Side-chain requirements of a nanobody directed at ribosomal protein uL18

The target is the bacterial large ribosomal subunit protein uL18.

Target sequence: MISKVEKKVERDLKRKKRVRKDIFGLPDRPRVSVYKSNKYFYAQAIDDVRGITLSAVSSISKEHGKKLGDTTEDAKVLGKMMAEKLISKGITRIVFDRNFYMYHGVIKAFADTMRENGIQF

Starting nanobody, numbered sequentially like the target: QVQLVEYGGGSVQAGGYLRLSCVASGSIFDYLNMGWYRQAPGKERELVASIRGGGRTNYADSVKGRFTISRDNAKNTVYLQMNSLKPEDTAVYYCAAMDINRPEQDYWGQGTQVTVSS

Predicted starting complex, target first:
Amino acid sequence: MISKVEKKVERDLKRKKRVRKDIFGLPDRPRVSVYKSNKYFYAQAIDDVRGITLSAVSSISKEHGKKLGDTTEDAKVLGKMMAEKLISKGITRIVFDRNFYMYHGVIKAFADTMRENGIQF
Amino acid sequence: QVQLVEYGGGSVQAGGYLRLSCVASGSIFDYLNMGWYRQAPGKERELVASIRGGGRTNYADSVKGRFTISRDNAKNTVYLQMNSLKPEDTAVYYCAAMDINRPEQDYWGQGTQVTVSS
């Protein structure tokens, strides 16, 4: 029987190797990853240790009471929502993963708004 | 500062191949997510392929199976092997880098022309 401790140690070592060369989310400093299409903007805060999403925001989510698109103003709404969700979980630090989107427009607006609302990165 | 220089562009006939390389200056190459972008006349610049510091790759659908991105960290170099080239691959190809510790920081090469004639 391979122990639960041995499996955890193995996962921790693999995670450390990835953190040296990749953007990697921790439970108390998650990875906020963004996705953008022609119609939608979506972001997740991810704990890469456990492989789970801690929080998510989407331009089509009902929780903000509007149908949002892909404008910079919409990205500011979502940035504030993500910041509030993270702070409610006691999280004030993240690593931002813009994938390979250029840092302007919607991406910049989302990130800047999170910073303005108390998120450090 | 990171400086990027592309090599390997040129003209080939359809069905041919080219290999682009991009040499990065500086000591932070291992912390750079690298990508190849292209821009055809009158079109927006688009991602072609990307490779993260840990080796994970991603490809645009239009080049999947034909293009391969790779990196050599000892030489501070990223490569794009382009096989089965088509006229629609004609564009200026740009090497780009993102510092994983500074998400607002982009570095770009000056670009290299790839022309595929039918």
């Amino acid at each position: 029987m391979i122990s639960k401790v041995e499996k955890k140690v193995e996962r921790d070592l693999k995670r450390k190797k990835r953190v040296r060369k990749d953007i990697f989310g921790l439970p108390d400093r998650p990875r906020v990853s963004v996705y953008k299409s022609n119609k939608y903007f979506y972001a997740q805060a991810i704990d890469d240790v456990r492989g789970i999403t801690l929080s998510a925001v989407s331009s089509i989510s009902k929780e903000h009471g509007k149908k949002l698109g892909d404008t910079t103003e919409d990205a500011k709404v979502l940035g504030k929502m993500m910041a509030e969700k993270l702070i409610s979980k006691g999280i004030t630090r993240i690593v931002f993963d813009r994938n390979f989107y250029m840092y302007h427009g919607v991406i910049k607006a989302f990130a800047d708004t999170m910073r303005e609302n108390g998120i450090q990165f | 500062q990171v400086q990027l220089v592309e090599y390997g562009g040129g003209s080939v006939q359809a069905g041919g191949y080219l290999r682009l390389s991009c040499v990065a200056s500086g000591s932070i190459f291992d912390y750079l997510n690298m990508g190849w972008y292209r821009q055809a006349p009158g079109k927006e610049r688009e991602l072609v392929a990307s490779i993260r510091g840990g080796g994970r790759t991603n490809y645009a659908d239009s080049v999947k199976g034909r293009f391969t991105i790779s990196r050599d960290n000892a030489k501070n170099t990223v490569y794009l092997q382009m096989n089965s080239l088509k006229p629609e691959d004609t564009a200026v190809y740009y090497c780009a880098a993102m510092d994983i510790n500074r998400p607002e920081q982009d570095y770009w090469g000056q670009g290299t022309q790839v022309t595929v004639s039918s």

All structures and effects described here come from computation, not experiment.

With S50→L in CDR2, predicted binding to the target drops sharply. The original serine lies against target F100, whereas the mutant cannot be placed on the target with confidence. Leucine plausibly takes up room that the phenyl ring needs, and the starting design remains the baseline.

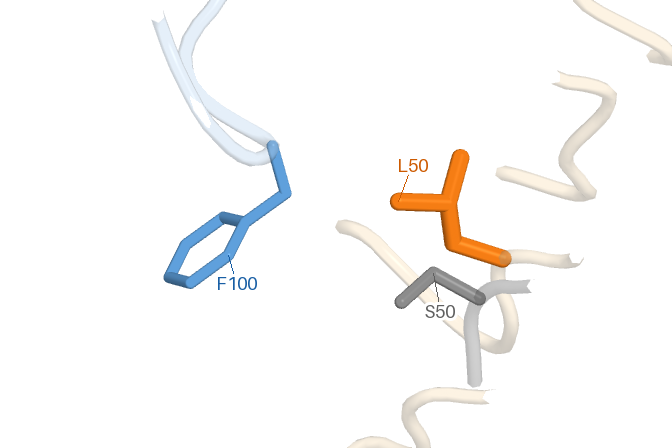
S50→L beside target F100, with the old side chain in gray, the new one in orange and target residues in blue. These views use one predicted model apiece and draw its polar contacts as dashes; the text counts only contacts that most of the models share.

Between the baseline and a mutant carrying G54→L and M98→Y, the better predicted binder is the mutant. In CDR2, L54 exchanges the glycine's backbone hydrogen bond to target D22 for packing against target K21 and D22. In CDR3, Y98 rests on target R98 as methionine did, but adds a hydrogen bond to the backbone of target N99. Binder D106 also gains a bond to the backbone of target Y103, and binder P103 shifts its packing from target F96 to R98. Tyrosine seems suited to a site offering both an arginine and a polar backbone, although this pair does not separate the two effects. Both mutations enter the baseline.

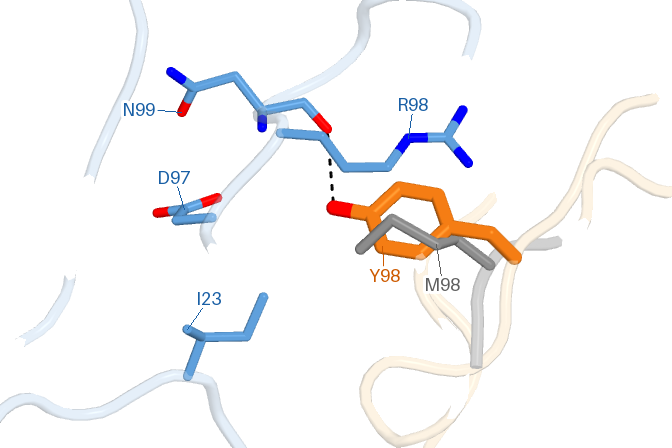
M98→Y with target I23, D97, R98 and N99.

Predicted affinity after G53→S, Y98→M and I100→L decreases greatly, and no reliable complex emerges. In the baseline, binder G53 has no steady contact, Y98 bonds to the target backbone, and I100 sits against target K21, D22 and I23. Methionine cannot supply the tyrosine's hydroxyl, and leucine branches differently from isoleucine, but methionine was tolerated in the starting design and is unlikely to be the whole explanation.

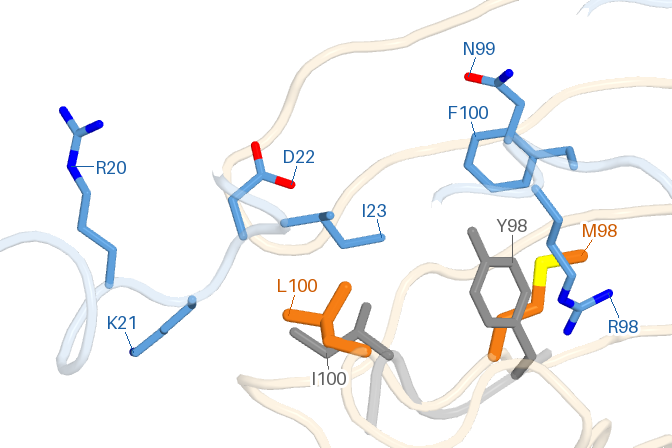
I100→L and Y98→M with target R20 to I23 and R98 to F100.

Given L54→A, I100→T and D106→L, modelled binding falls steeply, again without a dependable structure. The first two mutations reduce the nonpolar surface facing target K21 to I23. The third removes the carboxylate that pairs with target R98 and bonds to the backbone of target Y103. Any of these could contribute, and none is kept.

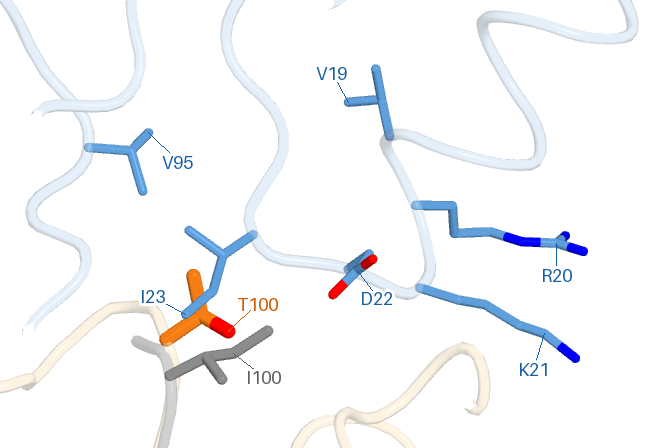
I100→T with target V19 to I23 and V95.

Of the baseline and the CDR2 mutant R52→Y, the baseline is predicted to bind far better. The arginine forms a salt bridge with target D97 and a hydrogen bond with target N99, while tyrosine manages only a hydrogen bond to D97. Since this mutation stands alone, it suggests that a neutral donor is a poor substitute for a positive group able to engage both residues.

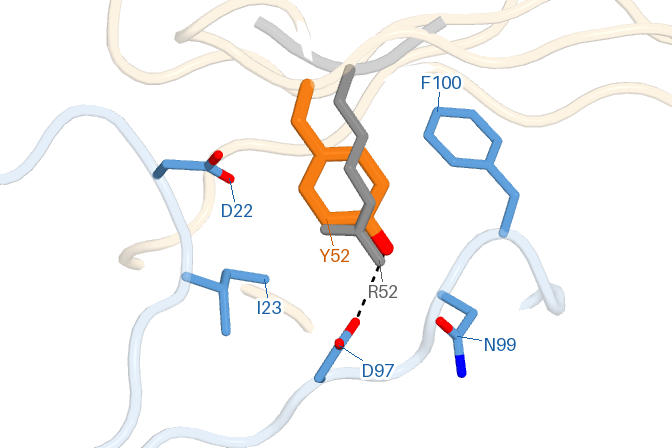
R52→Y with target D22, I23, D97, N99 and F100.

Computed affinity increases following D30→P, Y31→Q and P103→V. In CDR1, P30 replaces a salt bridge to target K21 with simple packing, and Q31 only grazes target V19 and R20, where tyrosine bonded to R20 and leaned on R20 and K21. Target R20 is instead taken up by binder I100 and N101. In CDR3, V103 keeps the proline's packing and backbone hydrogen bond with target R98 and also reaches target F96. This nonpolar contact may outweigh the polar ones given up, though no mutation is isolated. All three are carried forward.

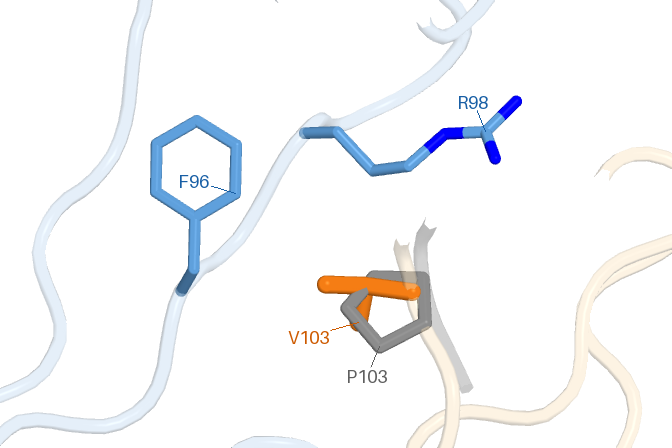
P103→V with target F96 and R98.

With Q31→Y and E104→D, expected binding drops. The restored tyrosine recovers its contacts with target R20 and K21, while binder I100 and N101 lose theirs with R20, as though the two loops compete for this arginine. D104, like the longer glutamate, touches target Y103 and forms a salt bridge with target R115. The contacts do not settle which mutation is responsible, and the baseline stands.

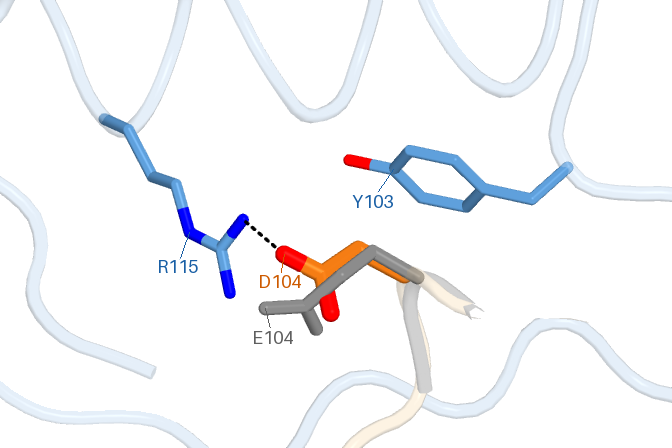
E104→D with target Y103 and R115.

Comparing the baseline with S50→G, the prediction favors the mutant. Serine presses on target F100, whereas glycine hardly meets it, so the gain comes with less direct contact. Together with the leucine result, this suggests that position 50 serves best as free space, letting the ring settle among neighboring binder residues such as L47. G50 joins the baseline.

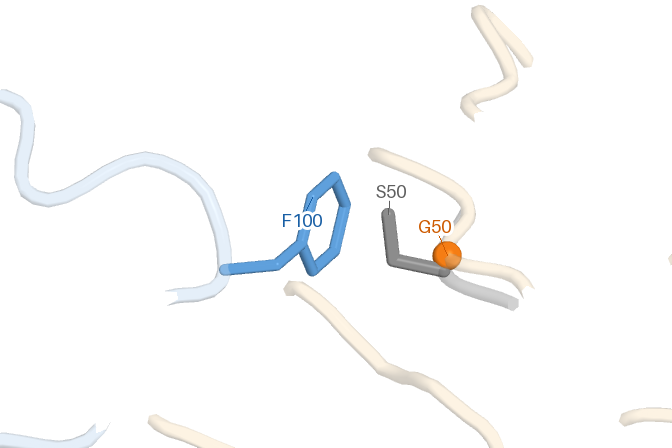
S50→G beside target F100.

Modelled affinity after N58→S, Y98→N and D106→G decreases markedly. Binder S58 touches target F100 as asparagine did, and N98 bonds to target R98 and to the backbone from N99 to Y101. G106, however, loses the salt bridge to target R98 and the bond to the Y103 backbone. Binder R45, V103 and E104 also lose packing on target M102, R98 and R115, respectively. The added hydrogen bonds apparently cannot offset these losses.

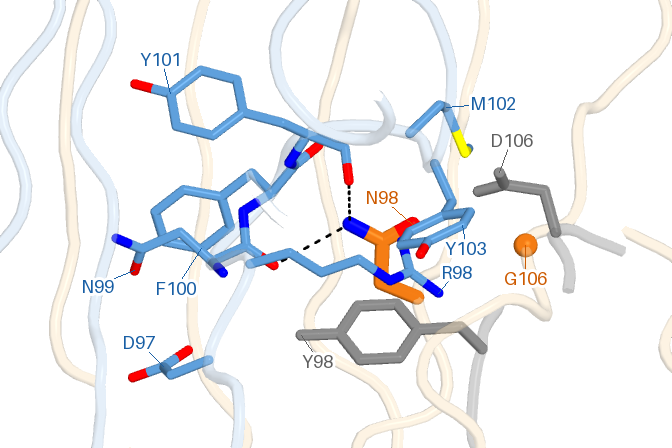
Y98→N and D106→G with target D97 to Y103.

Given G50→F and Y98→I, predicted binding falls a long way. Binder F50 now presses on target N99 and F100, and binder R52 loses its contact with the latter. I98 still lies on target R98 but cannot bond to the N99 backbone, and binder V103 no longer packs on R98. Refilling the space at position 50 and removing the hydroxyl at 98 are both plausible causes.

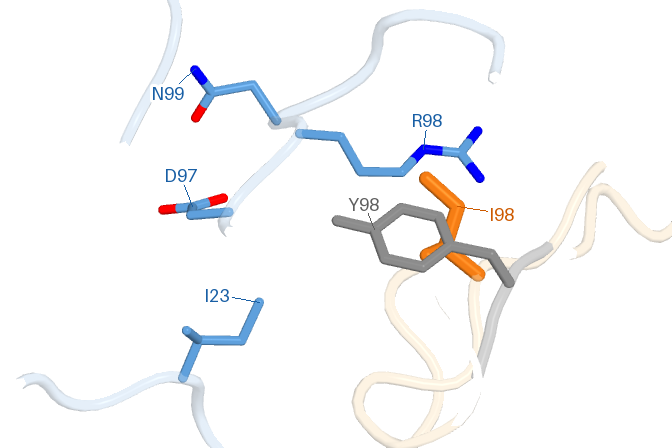
Y98→I with target I23, D97, R98 and N99.

Set against the mutant with N33→Q and G50→L, the baseline is much the stronger predicted binder. In CDR1, Q33 packs on target I23, which asparagine only brushed, and binder V103 gains target F121. Yet as L50 meets target F100, binder R52 again loses that ring, and binder E104 loses packing on target R115. Crowding at position 50 fits the earlier mutants, although Q33 may contribute.

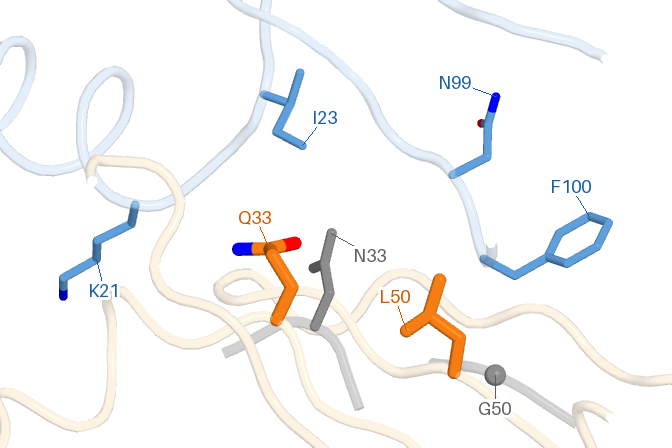
N33→Q and G50→L with target K21, I23, N99 and F100.

Expected affinity decreases following L54→S and Y98→F. Binder S54 hydrogen-bonds to target D22 in place of the leucine's packing. F98 lies against target R98 and F100 but lacks the bond to the N99 backbone, and binder D106 loses its bond to the backbone of target Y103, among other rearrangements. The ring alone may therefore not reproduce what tyrosine does, with the caveat that position 54 also changes.

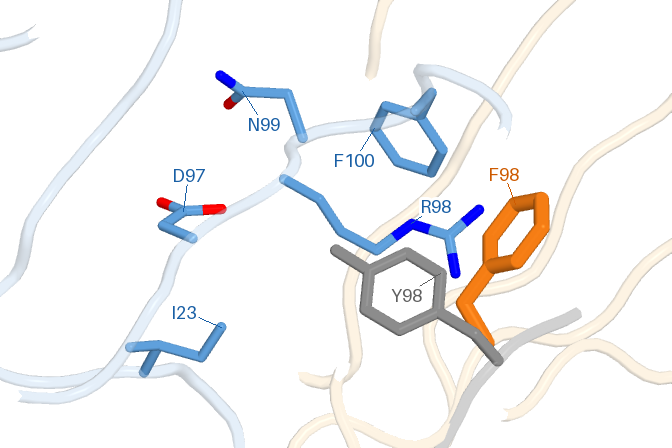
Y98→F with target I23 and D97 to F100.

With G53→F, L54→M and V103→T, computed binding drops substantially. Binder F53 finds no steady partner where glycine skimmed target K21, and M54 retains target D22 but not K21. T103 preserves the contacts with target R98 but loses F96. Threonine is close to valine in shape, so its polarity may suit that aromatic neighbor poorly, though the CDR2 mutations could matter as much.

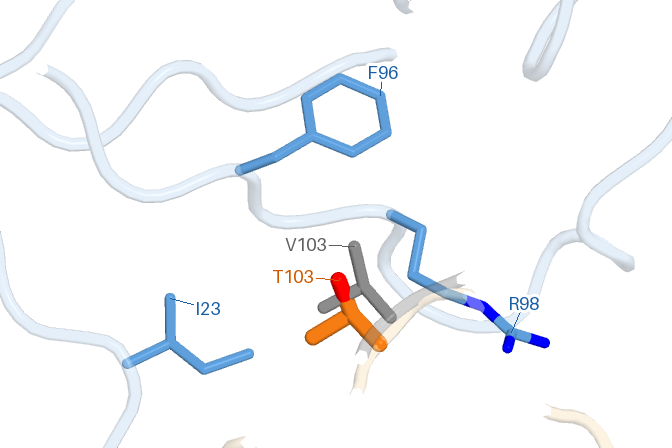
V103→T with target I23, F96 and R98.

Of the baseline and the mutant with Q31→W and L54→G, neither is clearly the better predicted binder. Binder W31 bonds to the backbone of target R20, against which glutamine rested, and G54 regains its backbone bond to target D22 while giving up the leucine's packing. These exchanges appear roughly even, and the baseline is retained.

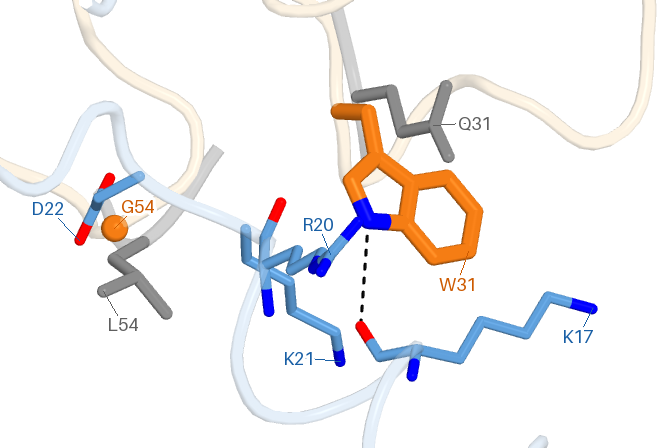
Q31→W and L54→G with target K17, R20, K21 and D22.

Predicted affinity is essentially maintained after L54→G alone. A backbone bond to target D22 seems about as useful as packing on target K21 and D22. This implies that W31 was also near neutral, and points to tyrosine as the likelier source of the earlier gain from G54→L with M98→Y. L54 stays in the baseline.

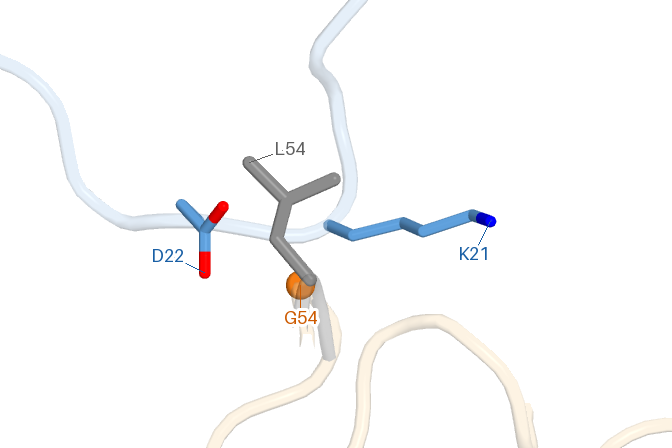
L54→G with target K21 and D22.

Given R52→N and Y98→L, modelled binding declines severely, and the nanobody shifts on the target. The short, neutral N52 loses the links to target D97 and N99 and scarcely reaches F100. Binder L98 packs on target R98 and F100 without bonding to the N99 backbone. Binder N33 picks up that backbone instead, but this does not appear to compensate.

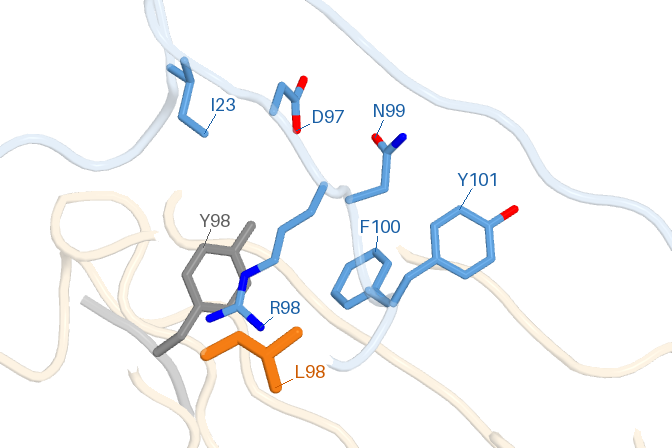
Y98→L with target I23 and D97 to Y101.

Between the baseline and the mutant with Y98→L, E104→D and D106→W, the prediction strongly favors the baseline. The mutant is modelled in a different position altogether: L98 lies on target I46, D104 meets target Q44 and T53, and W106 contacts target I46 and G51 to T53. The salt bridges from these CDR3 positions to target R98 and R115 are gone. D104 kept its bridge in an earlier mutant, so the other two mutations are the likelier causes of the move.

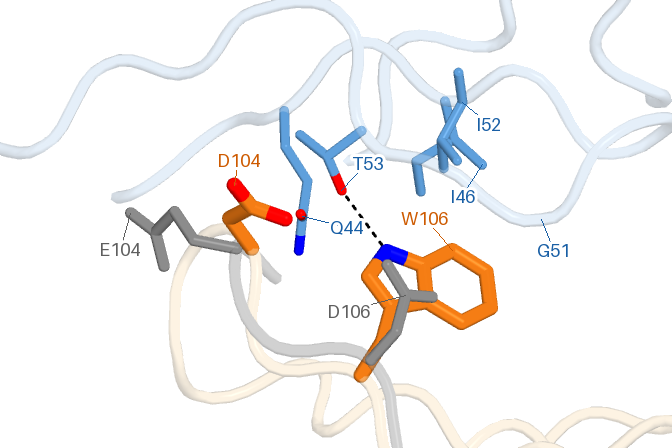
D106→W and E104→D, with the old binder laid onto the new pose, beside target Q44, I46, G51, I52 and T53.

The best design overall carries D30→P, Y31→Q, S50→G, G54→L, M98→Y and P103→V. It is predicted to bind far better than the starting nanobody, and its interface is modelled with confidence.

Final sequence: QVQLVEYGGGSVQAGGYLRLSCVASGSIFPQLNMGWYRQAPGKERELVAGIRGLGRTNYADSVKGRFTISRDNAKNTVYLQMNSLKPEDTAVYYCAAYDINRVEQDYWGQGTQVTVSS

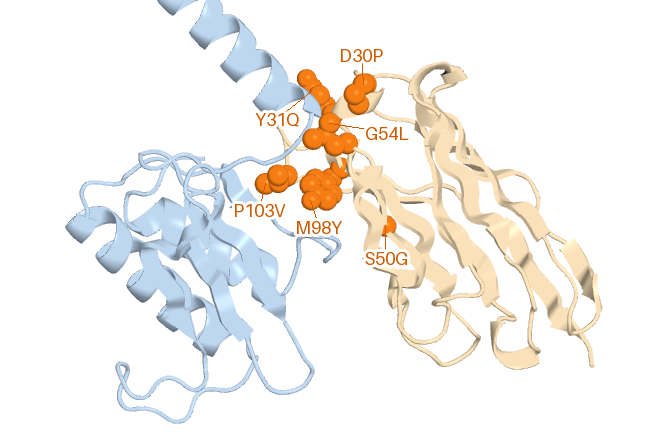
The final complex, with the target in pale blue, the binder in pale orange and side chains that differ from the start as orange spheres.

The predictions favor a binder built around the target segment from F96 to Y103. Target F100 is best served by glycine at binder position 50, with binder L47, R52 and N58 around the ring and Y37 bonding to its backbone, while binder R45 and W108 cover target M102. Complementary charges recur: binder R52 with target D97, binder D106 with target R98, and binder E104 with target R115. Tyrosine is preferred at binder position 98, apparently because it both packs on target R98 and bonds to the N99 backbone. Nonpolar, branched side chains appear to suit binder positions 100 and 103, facing target I23 and F96, although neither is tested alone. Binder positions 31 and 54 allow more latitude. The predictions argue against bulk at position 50 and against replacing R52, and, with less certainty, against losing the hydroxyl at 98 or the acid at 106.